# Mutating a nanobody against an SseB C-terminal domain protein

The target is an SseB protein C-terminal domain-containing protein from Pseudomonadaceae.

Target sequence: MSSTIHSTHYADSPDLALAALRHPTLEQALSSACAQLAVREAYLAALRDPAIGPQPRLLLAISGADVRGQRRLAALVAELLPDEVELDLIELADDNLSRAVRERCQAFYCA

Starting nanobody, numbered sequentially rather than by an antibody scheme: QVQLQESGGGLVQAGGSLRLSCAASGNISSIKFVGWYRQAPGKEREFVAAILNGRVRQYADSVKGRFTISRDNAKNTVYLQMNSLKPEDTAVYYCASMNGKYWGQGTQVTVSS

Modelled complex:
């Protein structure tokens, strides 16, 4: 079946290139917003994916907030980061990336 | 006043790809936020992805890793690249601006097995 073929490809894939990020000023500003927006956990990380490009992508991973709260958090991030810096905001879920974030990174915010 | 126009919908087989476009006309300053939403028959409209200030991206859990939102700043056009499409992605897709104040008319995406 197709899932067997996909399992073989996944087993040959390289490990996630995920690194925790520490940015005390950004973390402090975001933590205040997280408290107001019912965020449960929040992490900053860098994700390197050679298939996309040589530069790491910045990641803000959170749990607890609904889509509206996530959007308000994304808007704050956009005000705080330099214009050249891109970032992906994702919701933590039951998937490999989310597990890697929880295992390899330290939450800068916990409710 | 802003007018939004979606394009790029169509019929595609499962596992295929499609790229939707959202072109804005009128007041350019209102395109700072663009979101994609979708509605299947008999279901409530749901959030898919958004881009804020052209550089902060937000995705629904059901599409992360498969869909990518991007913006061409010169054209004030926002794209939704949809890869690894599933029949569950079948819906009318809408783009919206200004926290849902302006909506396009929608473009149909149909994913067949």

Every structure and effect described here is a computational prediction, unconfirmed by experiment.

## Arg55Lys

What happens when lysine replaces Arg55 in the binder's CDR2 loop?

Prediction: The mutation is advantageous. Arginine hydrogen-bonds to the backbone of target Ala78, Leu81, Pro82 and Val85. Lysine keeps the first two bonds, preserves the backbone pairing with target Leu87 and adds a salt bridge to target Asp83, which may outweigh the losses. This variant becomes the parent, the design on which further mutations are made.

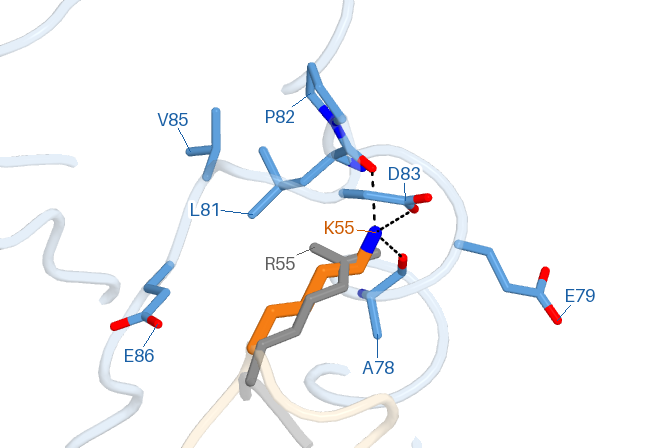
Arg55Lys near target Ala78, Leu81 and Asp83, with the old side chain gray, the new one orange and target residues blue. Throughout, dashed lines are the polar contacts of just the one model drawn; the discussion ignores those that don't recur across predictions.

## Arg57Leu

How does leucine fare in place of binder Arg57?

Prediction: The effect is strongly negative. In the parent, this arginine forms salt bridges with target Glu86 and Asp88, while its backbone pairs with a target strand at Leu87 and Leu89. The variant has no reliable placement on the target, plausibly because leucine offers the two acids no charged partner.

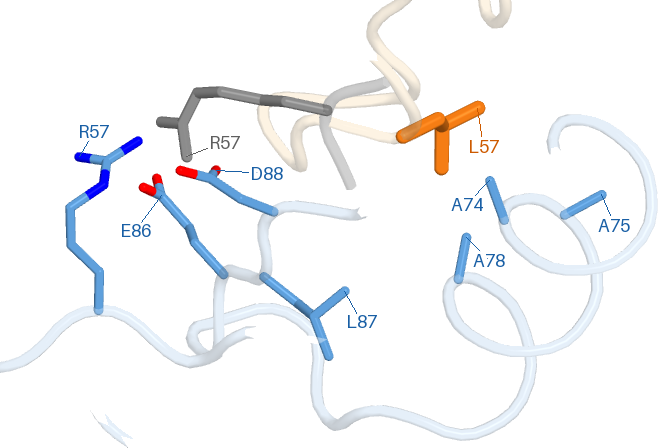
Arg57Leu overlaid on the parent's pose, near target Glu86, Leu87 and Asp88.

## Asn53Gly

What does glycine do at binder position 53?

Prediction: It is severely damaging. Asn53 rests against target Ala78, and with glycine the complex becomes uncertain. That modest contact hardly explains so large an effect, though glycine's flexibility may unsettle CDR2.

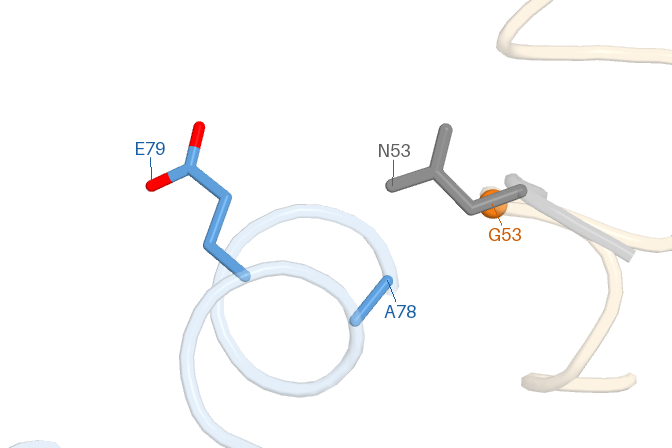
Asn53Gly beside target Ala78 and Glu79.

## Phe33Trp, Asn53Tyr and Arg57Trp

What if the binder takes tryptophan at positions 33 and 57 and tyrosine at 53?

Prediction: Together they have a large negative effect. The original residues meet target Arg71 (Phe33), Ala78 (Asn53), and Glu86 and Asp88 (Arg57). With the bulky replacements, no dependable arrangement emerges. Lost charge pairing and crowding are both possible causes, but no single mutation can be blamed.

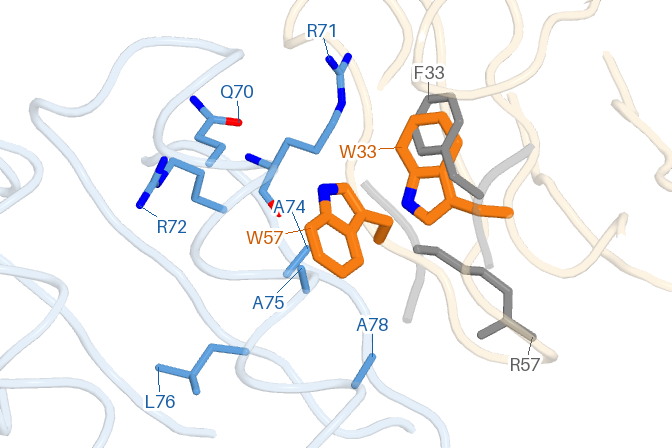
Arg57Trp and Phe33Trp superimposed on the parent's pose, with target Arg71, Ala74 and Ala78.

## Ser29Asp, Arg57Leu and Gln58Asp

How do aspartates at binder positions 29 and 58 combine with leucine at 57?

Prediction: The combination is highly damaging, leaving the binder's placement unresolved. Ser29 has no consistent target contact in the parent, whereas Gln58 hydrogen-bonds to the backbone of target Val67 and lies against target Gln70 and Arg71. Arg57Leu is already very damaging alone, so we learn only that the aspartates do not rescue it.

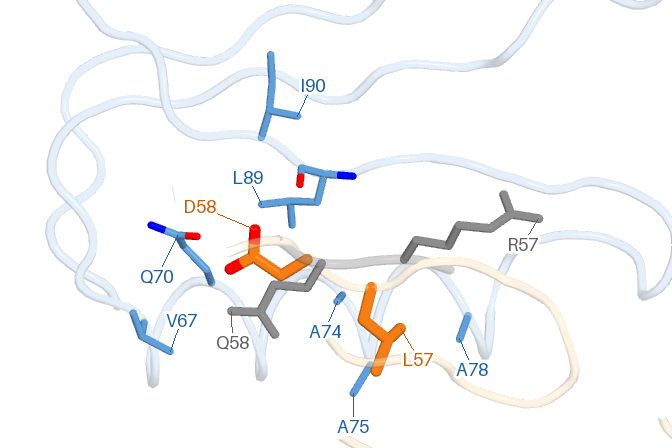
Arg57Leu and Gln58Asp laid over the parent's pose, near target Val67, Gln70 and Leu89.

## Asn53Arg

What follows from changing binder Asn53 to arginine?

Prediction: The effect is positive. Arginine keeps the contact with target Ala78 and reaches the neighbouring Glu79 to form a salt bridge. A long, positively charged side chain suits this acidic helix end, although the bridge need not be the cause of the gain. The new parent carries Arg55Lys and Asn53Arg.

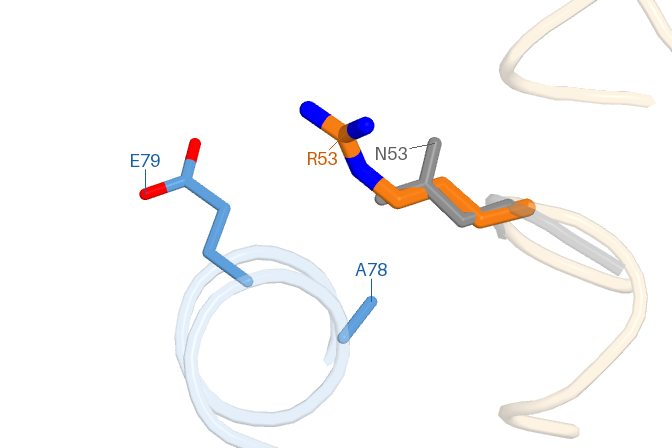
Asn53Arg with target Ala78 and Glu79.

## Arg57His

How does histidine compare with arginine at binder position 57?

Prediction: Histidine is very damaging, and the variant finds no well-defined position on the target. Shorter and mostly uncharged at neutral pH, it is probably a poor substitute in the salt bridges to target Glu86 and Asp88.

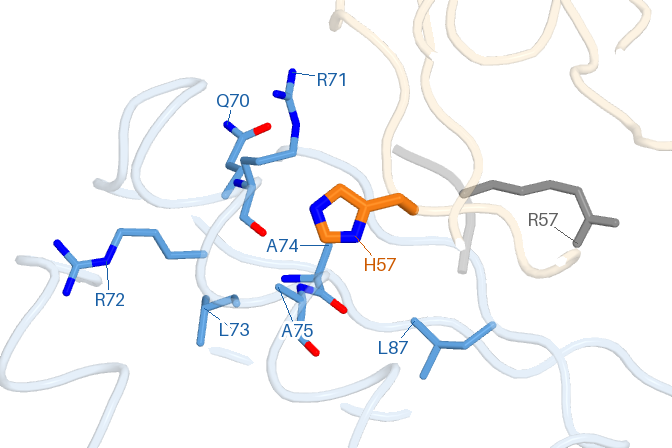
Arg57His overlaid on the parent's pose, with target Gln70, Ala74 and Leu87.

## Ala50Leu

What happens when binder Ala50 grows into leucine?

Prediction: The result is strongly negative. Alanine makes no lasting contact with the target, while leucine presses against target Arg71. Binder Leu52 also gains a contact with target Ala78, and binder Gln58 a hydrogen bond to target Gln70. These additions do not explain the setback, but they show that more contacts need not mean a better design.

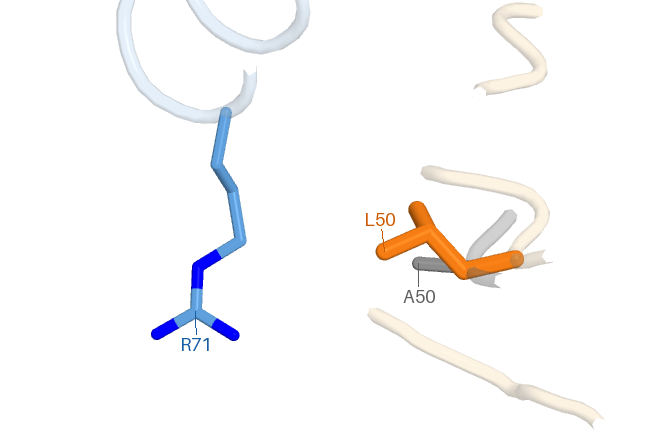
Ala50Leu next to target Arg71.

## Ala50Asn

And what about polar asparagine at the same position?

Prediction: This too is highly damaging. Asn50 only grazes target Arg71. Since both a hydrophobic and a polar replacement fare badly, size may be the issue, with alanine leaving room that the surrounding side chains need.

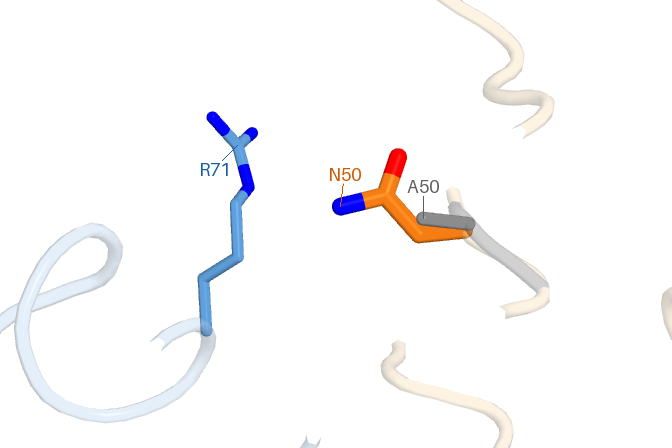
Ala50Asn next to target Arg71.

## Tyr59Pro

How does the binder respond to proline in place of Tyr59?

Prediction: Proline has a large negative effect. Tyrosine merely brushes target Gln70, Asp88 and Leu89, yet the variant cannot be placed with confidence. Proline restricts the backbone and lacks an amide hydrogen, so it may distort the adjoining segment that pairs with the target strand.

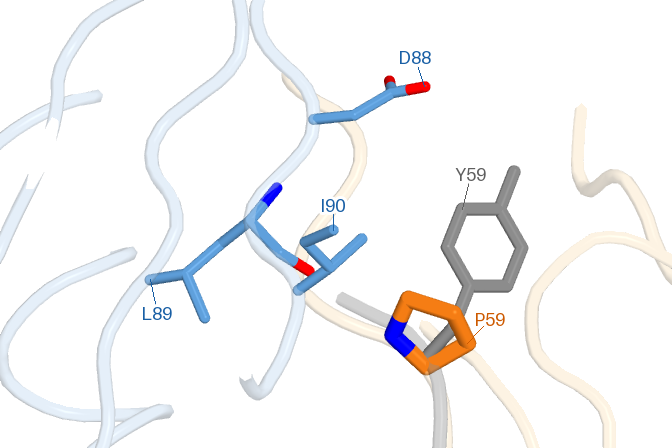
Tyr59Pro superimposed on the parent's pose, beside target Asp88, Leu89 and Ile90.

## Phe33Val, Met98Asn and Asn99Glu

What comes of pairing Phe33Val in the binder's CDR1 with Met98Asn and Asn99Glu in CDR3?

Prediction: The trio is advantageous. Val33 touches target Arg71 as phenylalanine does, and position 98 has no persistent contact before or after. Unlike Asn99, Glu99 lies against target Arg71 and forms a salt bridge with it. Binder Gln58 also picks up a hydrogen bond to target Gln70.

The new charge pair is an appealing explanation, but no variant isolates it. All three mutations join Arg55Lys and Asn53Arg in the parent.

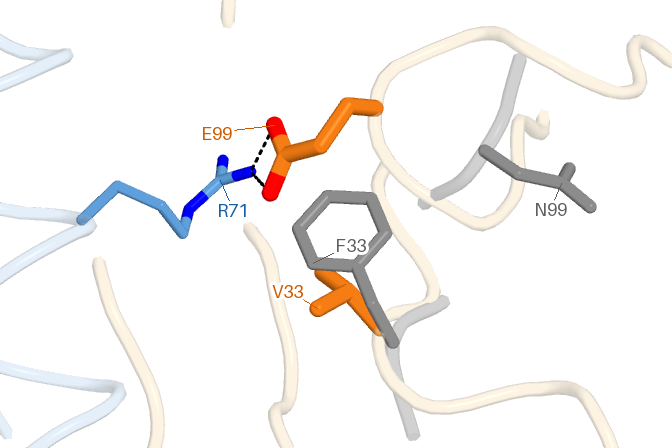
Phe33Val and Asn99Glu around target Arg71.

## Arg57Ile

What does isoleucine do at position 57 of this parent?

Prediction: It is severely damaging. The backbone hydrogen bonds to target Leu87 and Leu89 survive, but the salt bridges to Glu86 and Asp88 disappear. Binder Phe47, Leu52 and Lys55 also lose their contacts with target Val67, Ala75 and Glu86, respectively. Backbone pairing alone seems insufficient to keep the interface fully seated.

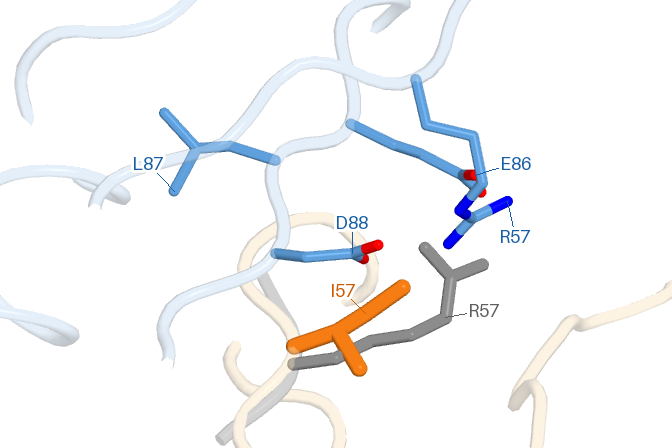
Binder Arg57Ile with target Arg57, Glu86, Leu87 and Asp88.

## Arg57Leu on the current parent

How does Arg57Leu behave alongside the mutations gathered so far?

Prediction: Its effect is again strongly negative, with no trustworthy arrangement of the complex. The salt bridges added at binder positions 53 and 99 apparently cannot replace those to target Glu86 and Asp88.

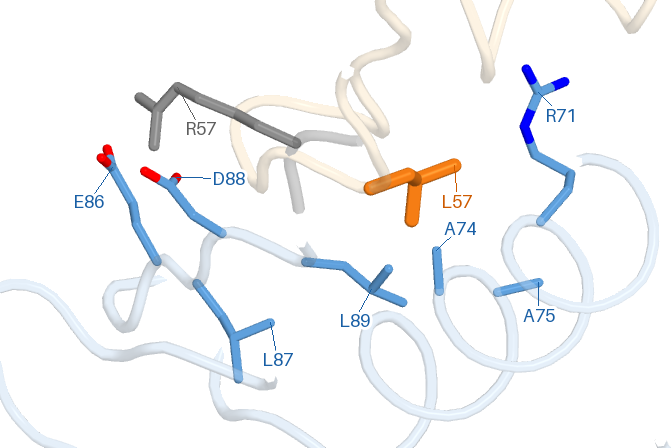
Arg57Leu laid over the current parent's pose, near target Glu86, Asp88 and Leu89.

## Leu52Glu, Arg57Thr and Glu99Leu

What if the binder receives glutamate at 52, threonine at 57 and leucine at 99?

Prediction: The set is very damaging, and how this variant meets the target is unclear. It removes the charges that pair with target Arg71, Glu86 and Asp88, and puts an acid where Leu52 covers target Ala74 and Ala75. Any of these changes could contribute.

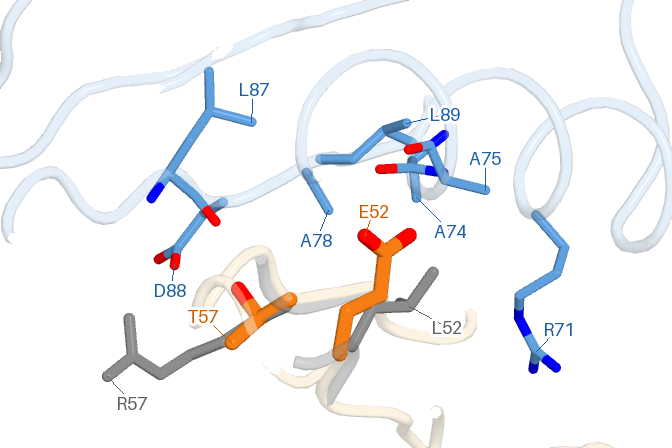
Arg57Thr and Leu52Glu overlaid on the parent's pose, with target Arg71, Ala74, Ala75 and Asp88.

## Leu52Gln

What is the effect of exchanging binder Leu52 for glutamine?

Prediction: The effect is large and negative. Leucine lies along the target helix at Arg71, Ala74 and Ala75. Glutamine still touches both alanines and trades packing against Arg71 for a hydrogen bond to its backbone. That bond probably fails to repay the cost of taking an amide out of water and setting it against a nonpolar patch.

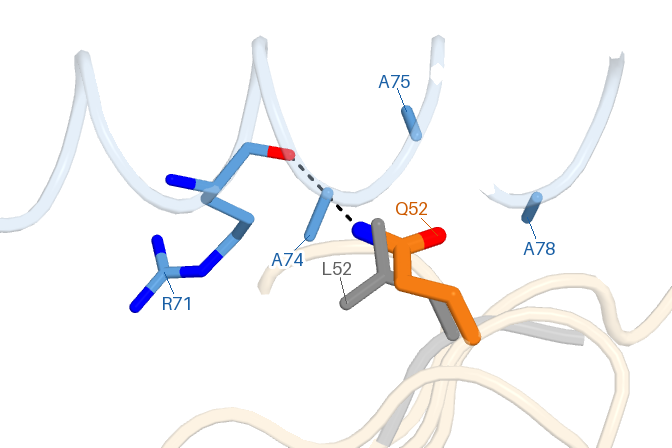
Leu52Gln beside target Arg71, Ala74, Ala75 and Ala78.

## Arg53Ser

How does serine fare in place of binder Arg53?

Prediction: It is tolerated, with essentially no change. Serine loses the salt bridge to target Glu79 and only skims Ala78, suggesting that the bridge is dispensable in this parent. The contacts do not explain why serine does so much better than the earlier glycine. The parent keeps arginine.

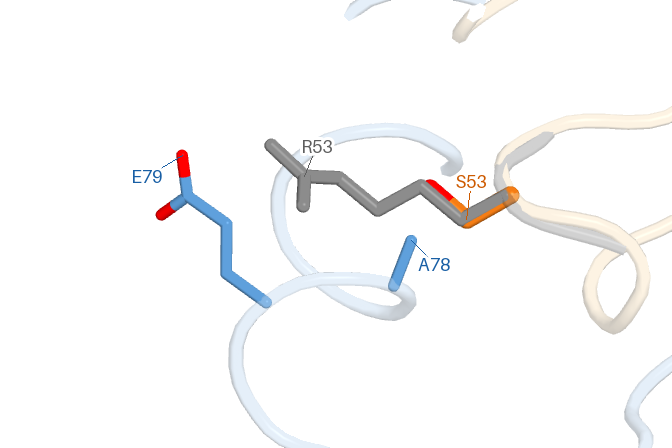
Arg53Ser with target Ala78 and Glu79.

## Leu52Ile

What happens when binder Leu52 becomes its isomer, isoleucine?

Prediction: The effect is about neutral. Isoleucine stays against target Arg71 and Ala74 but gives up Ala75. Set beside the glutamine result, this suggests that hydrophobic character matters more here than exact shape. Leucine stays in the parent.

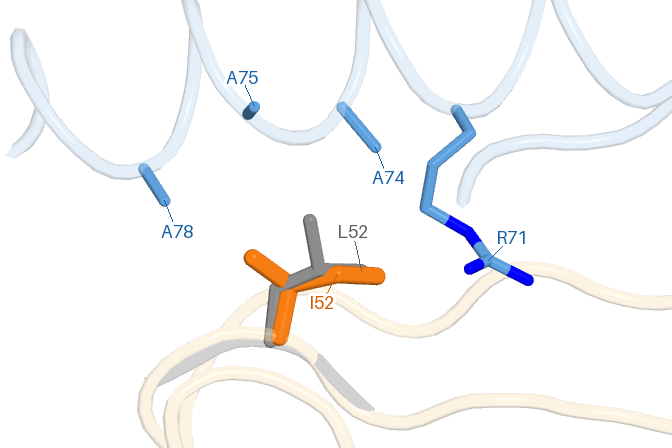
Leu52Ile beside target Arg71, Ala74, Ala75 and Ala78.

## The design with Phe33Val, Asn53Arg, Arg55Lys, Met98Asn and Asn99Glu

The best design carries these five mutations. Their combined predicted effect is strongly positive relative to the starting nanobody, and the interface is modelled with confidence.

Final sequence: QVQLQESGGGLVQAGGSLRLSCAASGNISSIKVVGWYRQAPGKEREFVAAILRGKVRQYADSVKGRFTISRDNAKNTVYLQMNSLKPEDTAVYYCASNEGKYWGQGTQVTVSS

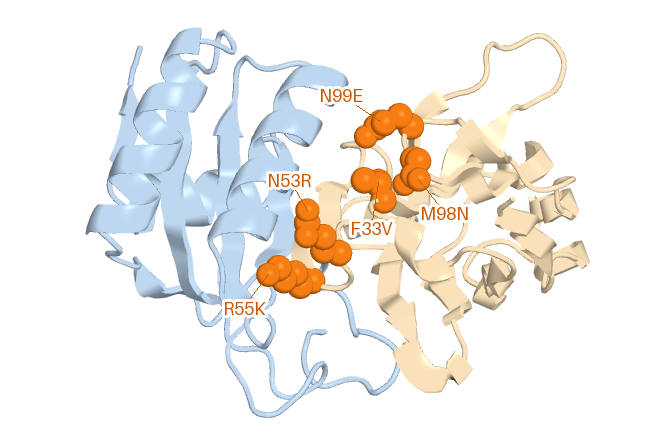
The final complex, with the target pale blue, the binder pale orange and side chains that differ from the start as orange spheres.

## What this target wants from a binder

The predictions favor an interface centred on CDR2, with the backbone of binder residues 55 and 57 pairing with the target strand at Leu87 and Leu89. The clearest preference is for arginine at binder position 57, bridging target Glu86 and Asp88 despite the like charge of the target's own Arg57 nearby. At binder position 55, lysine is favored over arginine and pairs with target Asp83.

Along the target helix, the predictions favor hydrophobic leucine or isoleucine at binder position 52, while position 53 accepts arginine or serine. Binder Val33, Gln58 and Glu99 surround target Arg71, offering nonpolar, hydrogen-bonding and acidic partners, although their separate contributions are unresolved. Binder Phe47, Val56 and Lys64 also contact the target but are never varied.

The changes to avoid, according to these predictions, are removing the positive charge at binder position 57, making 52 polar, enlarging Ala50, and introducing glycine at 53 or proline at 59.